User: The target is UPF0297 protein SGO_2042 from Streptococcus gordonii.

Target sequence: MGFTDETVRFNLDDSNKKEISETLTDVYTSLNEKGYNPINQIVGYVLSGDPAYVPRYNNARNQIRKYERDEIVEELVRYYLKGQGIDL

Starting minibinder: NSSPADDAALFAEIERRLREVTKDLTSPVDVMKAALELAPEIVLEAKAAGEKDLLKVIRLFAKAYVIVARERLRKNGVDLEEWMKEGQRQNAQ

Predicted complex (target, then binder):
Amino acid sequence: MGFTDETVRFNLDDSNKKEISETLTDVYTSLNEKGYNPINQIVGYVLSGDPAYVPRYNNARNQIRKYERDEIVEELVRYYLKGQGIDL
Amino acid sequence: NSSPADDAALFAEIERRLREVTKDLTSPVDVMKAALELAPEIVLEAKAAGEKDLLKVIRLFAKAYVIVARERLRKNGVDLEEWMKEGQRQNAQ
């Protein structure tokens, strides 16, 4: 009982990251289906901060605007590091 | 055991490294690729230096990326709106 609840905070963060990863996958798929280059559009949103650069097709604009730009970059970095075998 | 890392110094070092690896890049995608390739070095160096909160390092990296990438593209004369339009035209072909 003398231990902190820091573990609980990390678990809540992991739950949120799961949702953003699924959102990015859905947005990527929607962009590709519409004929965009999905990487260009996602990078453009991250850099501009303007969700108008993401089309409304399949609700992609509303999905991606739920997250701050640095949150999207954070998830991309986390995913990349995991793929490189770096344990966080 | 929270080590008193100087977050401001770490952030400044990440910014410096990001500016270095993106120095001559004019493509938004190339800037993102260079940043992703840099991230393992930053994280592993922080870990080797005793940093215990690697998610903090990643958050600082992500914040630095947004700042530096926009700054770099502006300095190199990249019109982001025009780049976004070009991406759409390429996919329409």

Advisor: All structures and binding outcomes here are computed, not measured.

User: Is there any binding benefit from the first step, p.Gly87Gln in the binder?

Advisor: Yes, a predicted benefit. Gly87, in binder helix 4, only grazes target Asn37 and Asn40. Glutamine rests against Asn40 and hydrogen-bonds to it, a pairing of amides that probably explains the gain, although a few contacts elsewhere disappear. This variant becomes the incumbent, the best design so far and the base for further mutations.

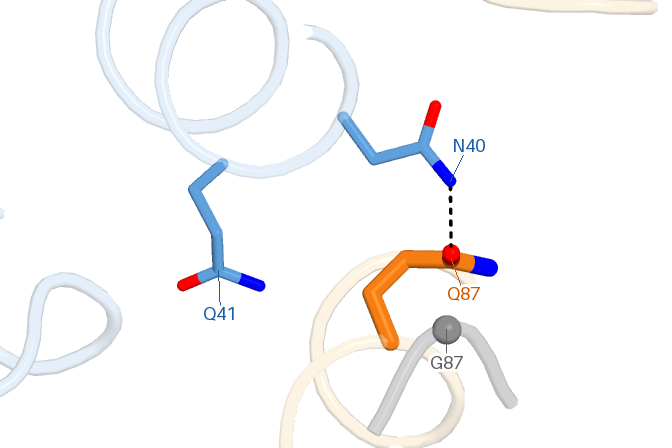
Binder p.Gly87Gln, with the old residue gray, the new one orange, and target Asn40 and Gln41 blue. These views use one predicted model apiece and draw its polar contacts as dashes; the text goes by what most predictions agree on, which may be fewer bonds.

User: Do p.Leu54His and p.Trp83Phe together bring stronger binding than the incumbent's?

Advisor: No, predicted binding weakens greatly, and both are dropped. In binder helix 3, Leu54 lies against target Leu88, which histidine hardly reaches. In helix 4, phenylalanine keeps tryptophan's contact with target Asn40. The lost hydrophobic contact may be responsible, but the smaller ring could also matter, and this step cannot separate them.

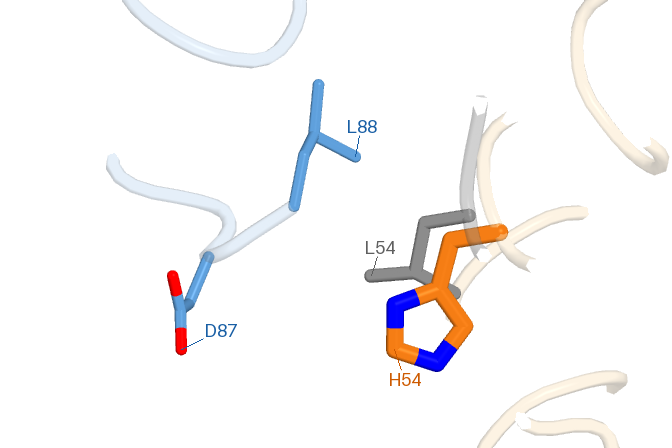
Binder p.Leu54His beside target Asp87 and Leu88.

User: Is p.Ala62Gly likely to hurt the interaction?

Advisor: No, it is predicted to stay about the same. Removing this helix 3 methyl group loosens contact with target Asp70, Val73 and Glu74. New contacts from binder Ala39 to target Val77 and binder Leu55 to target Leu88 may compensate. The incumbent keeps alanine.

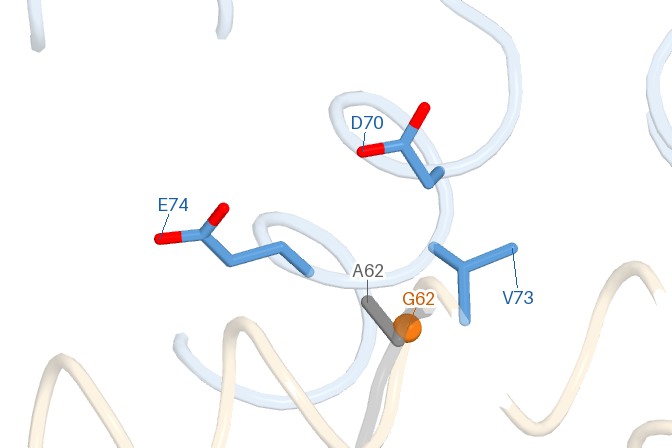
Binder p.Ala62Gly with target Asp70, Val73 and Glu74.

User: Would p.Leu44Lys be worth keeping for binding purposes?

Advisor: Not especially; modelled binding barely changes. Leu44, in binder helix 2, touches target Ile86, while lysine finds no lasting partner. That hydrophobic contact seems dispensable, though leucine stays.

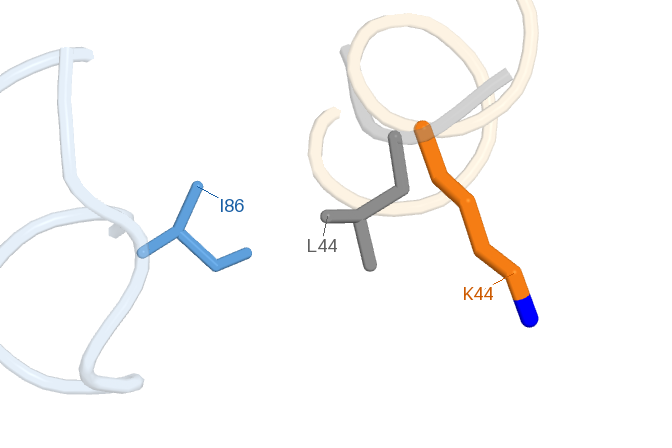
Binder p.Leu44Lys near target Ile86.

User: If we make p.Gln88Arg, do we lose affinity?

Advisor: No, predicted affinity holds about level. Both residues lean on target Tyr53 from helix 4, and a new hydrogen bond from binder Asn91 to the backbone of target Asn37 brings no evident advantage. The mutation is set aside.

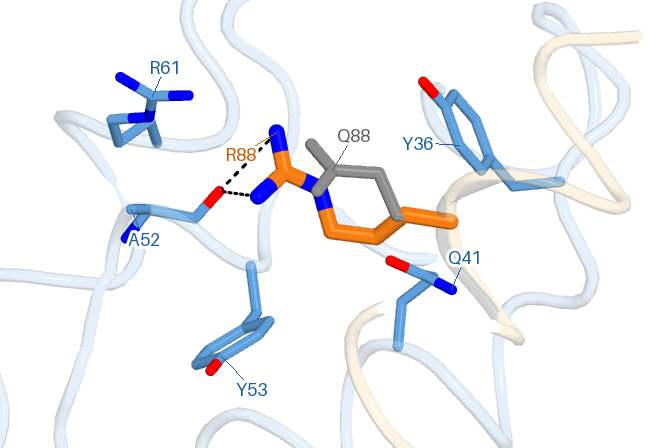
Binder p.Gln88Arg among target Tyr36, Gln41, Ala52, Tyr53 and Arg61.

User: Does p.Met32Phe tend to improve or spoil binding?

Advisor: It tends to improve it in the predictions. From helix 2, both side chains meet target Val43 and Leu76, but the rigid ring plausibly fills this hydrophobic patch better than flexible methionine. Elsewhere, binder Val29 regains contact with target Asn40 and binder Arg59 forms a salt bridge with target Glu74, while binder Val66 loses touch with target Arg69. Phe32 joins the incumbent.

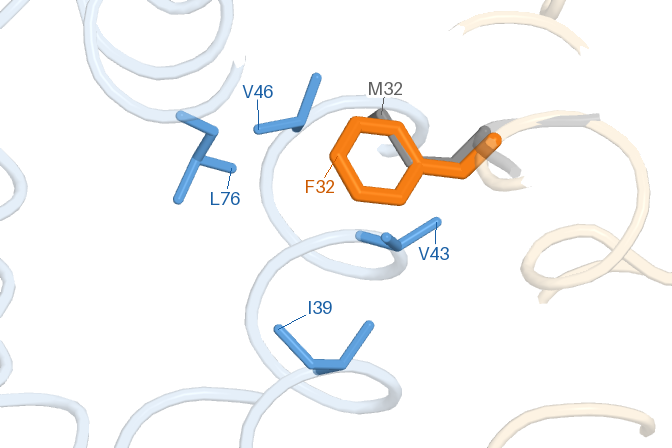
Binder p.Met32Phe with target Ile39, Val43, Val46 and Leu76.

User: Any binding benefit from p.Asn91Glu?

Advisor: No benefit and no harm are predicted. Either residue sits against target Tyr36 from helix 4, and the added charge gains no salt bridge. Binder Gln88 picks up a hydrogen bond to the backbone of target Tyr53, apparently to little effect. Asparagine stays.

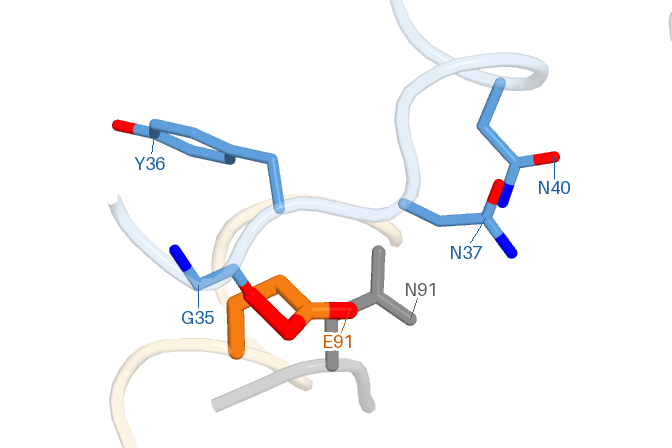
Binder p.Asn91Glu beside target Gly35, Tyr36, Asn37 and Asn40.

User: Does pairing p.Pro40Lys with p.Lys63Asn strengthen binding?

Advisor: No, computed binding roughly matches the incumbent's. In helix 2, lysine keeps proline's contacts with target Leu81 and Ile86, but exchanges target Tyr80 for a hydrogen bond to target Gln84. In helix 3, asparagine still touches target Asp70 but, being neutral, loses the salt bridge. Binder Glu37 and Lys47 also gain hydrogen bonds to the target. Gains and losses may cancel, and neither mutation is kept.

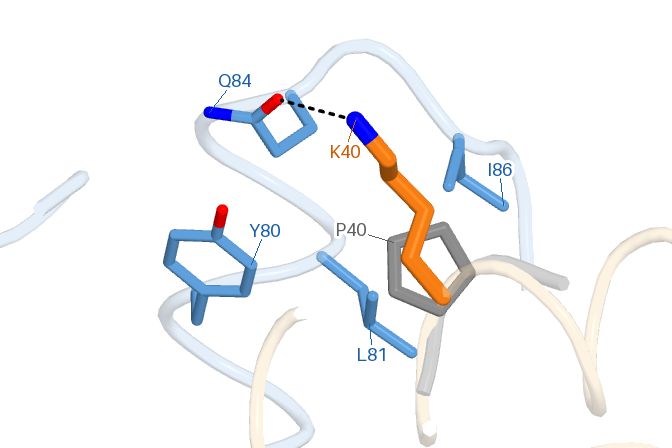
Binder p.Pro40Lys with target Tyr80, Leu81, Gln84 and Ile86.

User: Is p.Arg59Phe likely to harm the interaction?

Advisor: No, the expected binding is much the same. Phenylalanine in helix 3 preserves contact with target Glu74 while giving up arginine's salt bridge to it, which suggests that this charge pair adds little. The incumbent retains arginine.

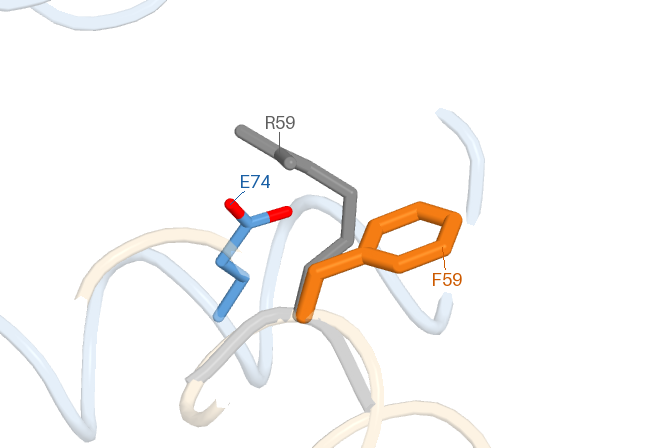
Binder p.Arg59Phe next to target Glu74.

User: If p.Val66Ile and p.Met84Arg were adopted, would they be worth keeping?

Advisor: Yes, predicted binding improves, and both enter the incumbent. In helix 3, valine touches target Asp70, whereas the larger isoleucine also reaches target Arg69 and Val73. In helix 4, methionine lies against target Gln41, Gly44 and Tyr53. Arginine instead forms a salt bridge with target Asp50, contacts target Ala52 and Tyr53, and hydrogen-bonds to that tyrosine through its own backbone.

Binder Leu80 and Trp83 also engage target Tyr53, while binder Arg59 loses its salt bridge. Fuller packing and a positive charge by the acidic loop residue could both help, but neither mutation can be credited alone.

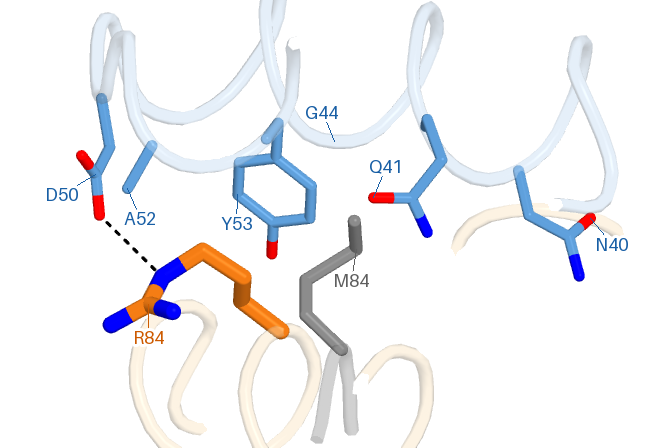
Binder p.Met84Arg among target Asn40, Gln41, Gly44, Asp50, Ala52 and Tyr53.

User: Do we lose affinity with p.Pro40Ala?

Advisor: No, modelled affinity is essentially kept. Proline in helix 2 nestles against target Tyr80, Leu81 and Ile86, which alanine only skims, while binder Ala62 gains contact with target Asp70. A snug fit here appears optional, but proline remains.

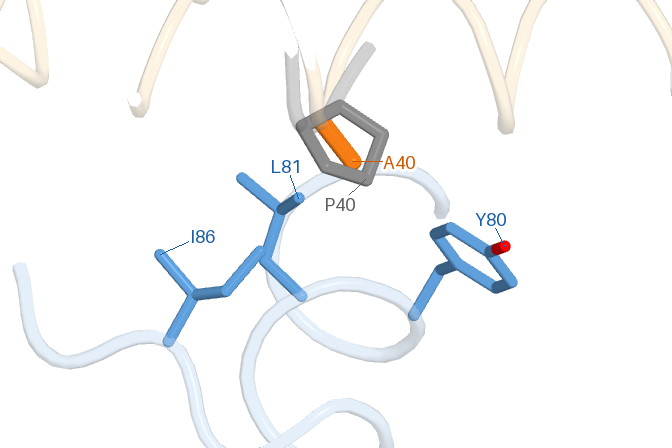
Binder p.Pro40Ala beside target Tyr80, Leu81 and Ile86.

User: Do p.Lys85Arg and p.Gln88Arg together improve or spoil binding?

Advisor: They seem to do neither in the predictions. Both lie in binder helix 4, where position 85 has no stable target contact with either residue. In this incumbent, binder Gln88 touches target Tyr36 and hydrogen-bonds to target Gln41 and the backbone of target Ala52. Arginine largely gives these up, perhaps offset by a new hydrogen bond from binder Asn91 to the backbone of target Lys34. Neither is carried forward.

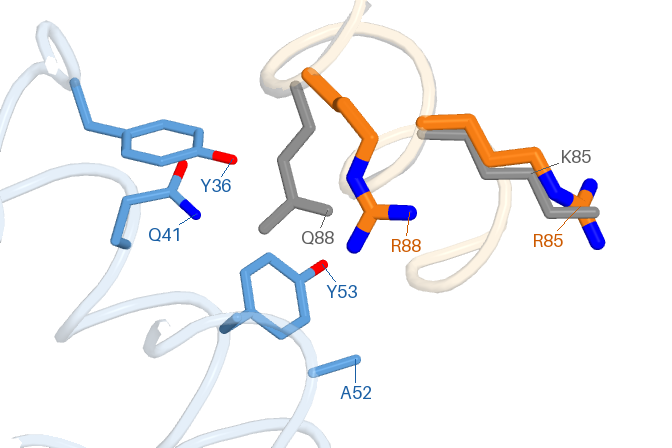
Binder p.Gln88Arg and p.Lys85Arg with target Tyr36, Gln41, Ala52 and Tyr53.

User: Does p.Glu37Phe offer any binding benefit?

Advisor: None is predicted, nor any harm. Glutamate in helix 2 scarcely reaches target Tyr80, whereas phenylalanine settles against it. The contacts don't explain why this aromatic pairing adds nothing. Glutamate stays.

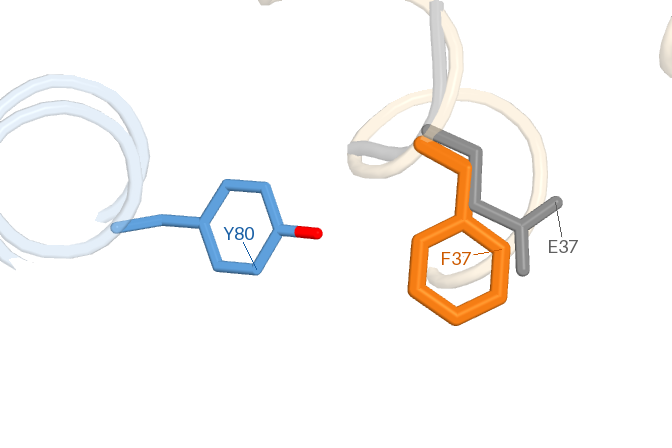
Binder p.Glu37Phe near target Tyr80.

User: Does p.Gln88Ile give stronger binding than the incumbent's?

Advisor: No, the two are predicted to bind similarly. Isoleucine's side chain cannot make glutamine's hydrogen bonds to target Gln41 and Ala52, and it only brushes target Tyr36. As with arginine here, this suggests those bonds contribute little overall. Glutamine is retained.

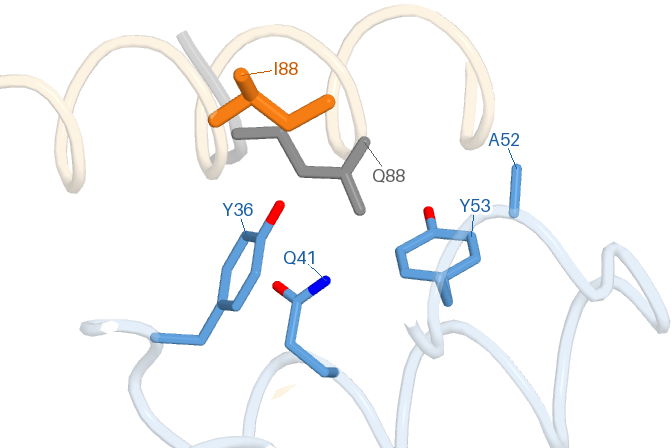
Binder p.Gln88Ile among target Tyr36, Gln41, Ala52 and Tyr53.

User: Would p.Ile66Met hurt the interaction?

Advisor: No, the modelled interaction stays about as strong. Methionine keeps isoleucine's contacts with target Asp70 and Val73 and trades target Arg69 for Val46. Either hydrophobic side chain seems to suit this helix 3 site, and the incumbent keeps isoleucine.

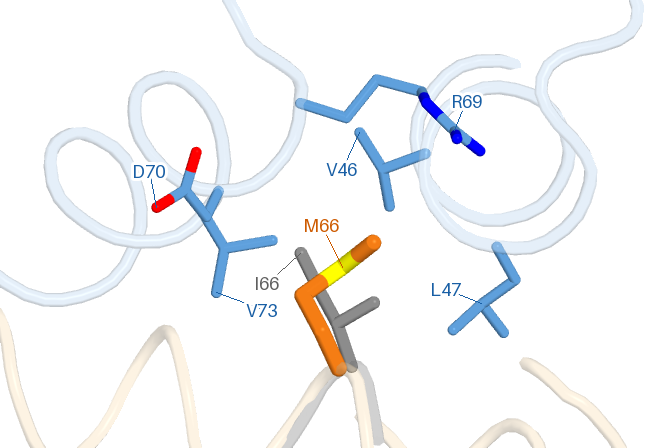
Binder p.Ile66Met with target Val46, Leu47, Arg69, Asp70 and Val73.

User: Is p.Leu44Val worth adopting for binding?

Advisor: Not especially; predicted binding hardly moves, so leucine stays. The shorter valine almost loses touch with target Ile86. Like the lysine variant, it implies that little depends on this helix 2 contact.

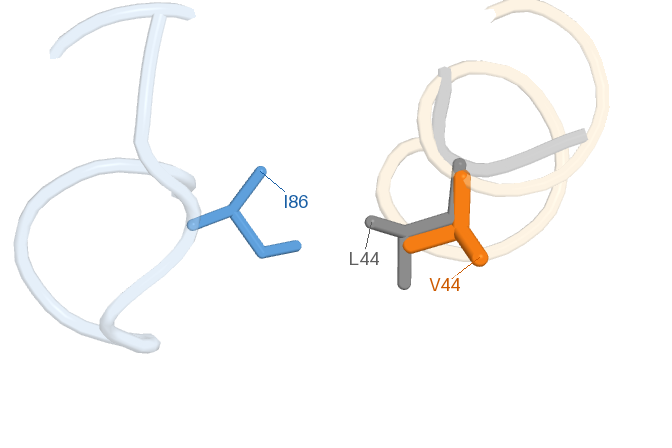
Binder p.Leu44Val beside target Ile86.

User: If we make p.Phe32Trp, does affinity fall?

Advisor: No, computed affinity is about unchanged. Tryptophan keeps target Val43 and Leu76, leaves Ile39, and reaches Val73 and Val77 on the same hydrophobic surface. Binder Gln88 loses its hydrogen bond to target Gln41. The patch apparently accepts either ring without rewarding extra bulk, so phenylalanine remains.

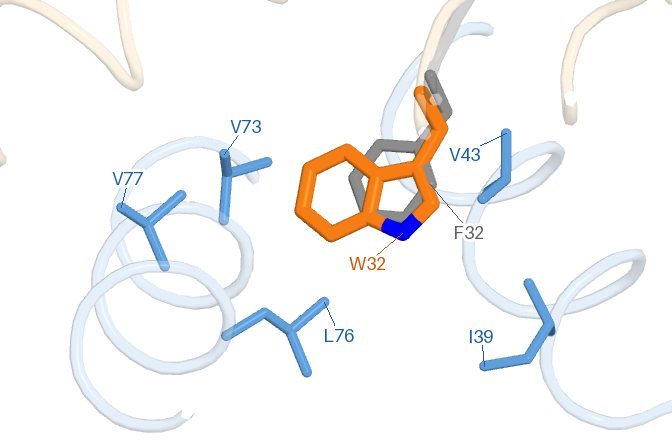
Binder p.Phe32Trp with target Ile39, Val43, Val73, Leu76 and Val77.

User: Which design ranks best overall?

Advisor: The incumbent carrying p.Met32Phe, p.Val66Ile, p.Met84Arg and p.Gly87Gln. It is predicted to bind far better than the start, and its interface is modelled with confidence.

Final sequence: NSSPADDAALFAEIERRLREVTKDLTSPVDVFKAALELAPEIVLEAKAAGEKDLLKVIRLFAKAYIIVARERLRKNGVDLEEWRKEQQRQNAQ

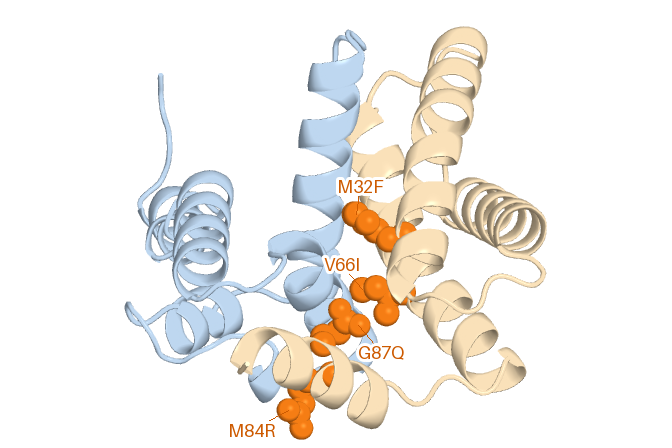
The whole final complex, with the target pale blue, the binder pale orange, and side chains that differ from the start as orange spheres.

User: What does this target want from a binder?

Advisor: The predictions favor an aromatic ring at binder position 32, against target Val43 and Leu76, and glutamine at binder position 87, hydrogen-bonding to target Asn40. They also favor the combination of isoleucine or methionine at binder position 66, reaching target Val73, with arginine at binder position 84, beside target Asp50 and Tyr53.

Around these, binder Leu36, Ile58 and Phe61 cover target Val77, while binder Tyr65 and Leu80 cover target Leu47, although no step tests their importance. Binder positions 37, 40, 44, 59, 62, 88 and 91 tolerate the substitutions tried, so an extra contact or hydrogen bond does not guarantee better predicted binding. The change to avoid is histidine at binder position 54 together with phenylalanine at 83; the predictions favor keeping leucine and tryptophan there.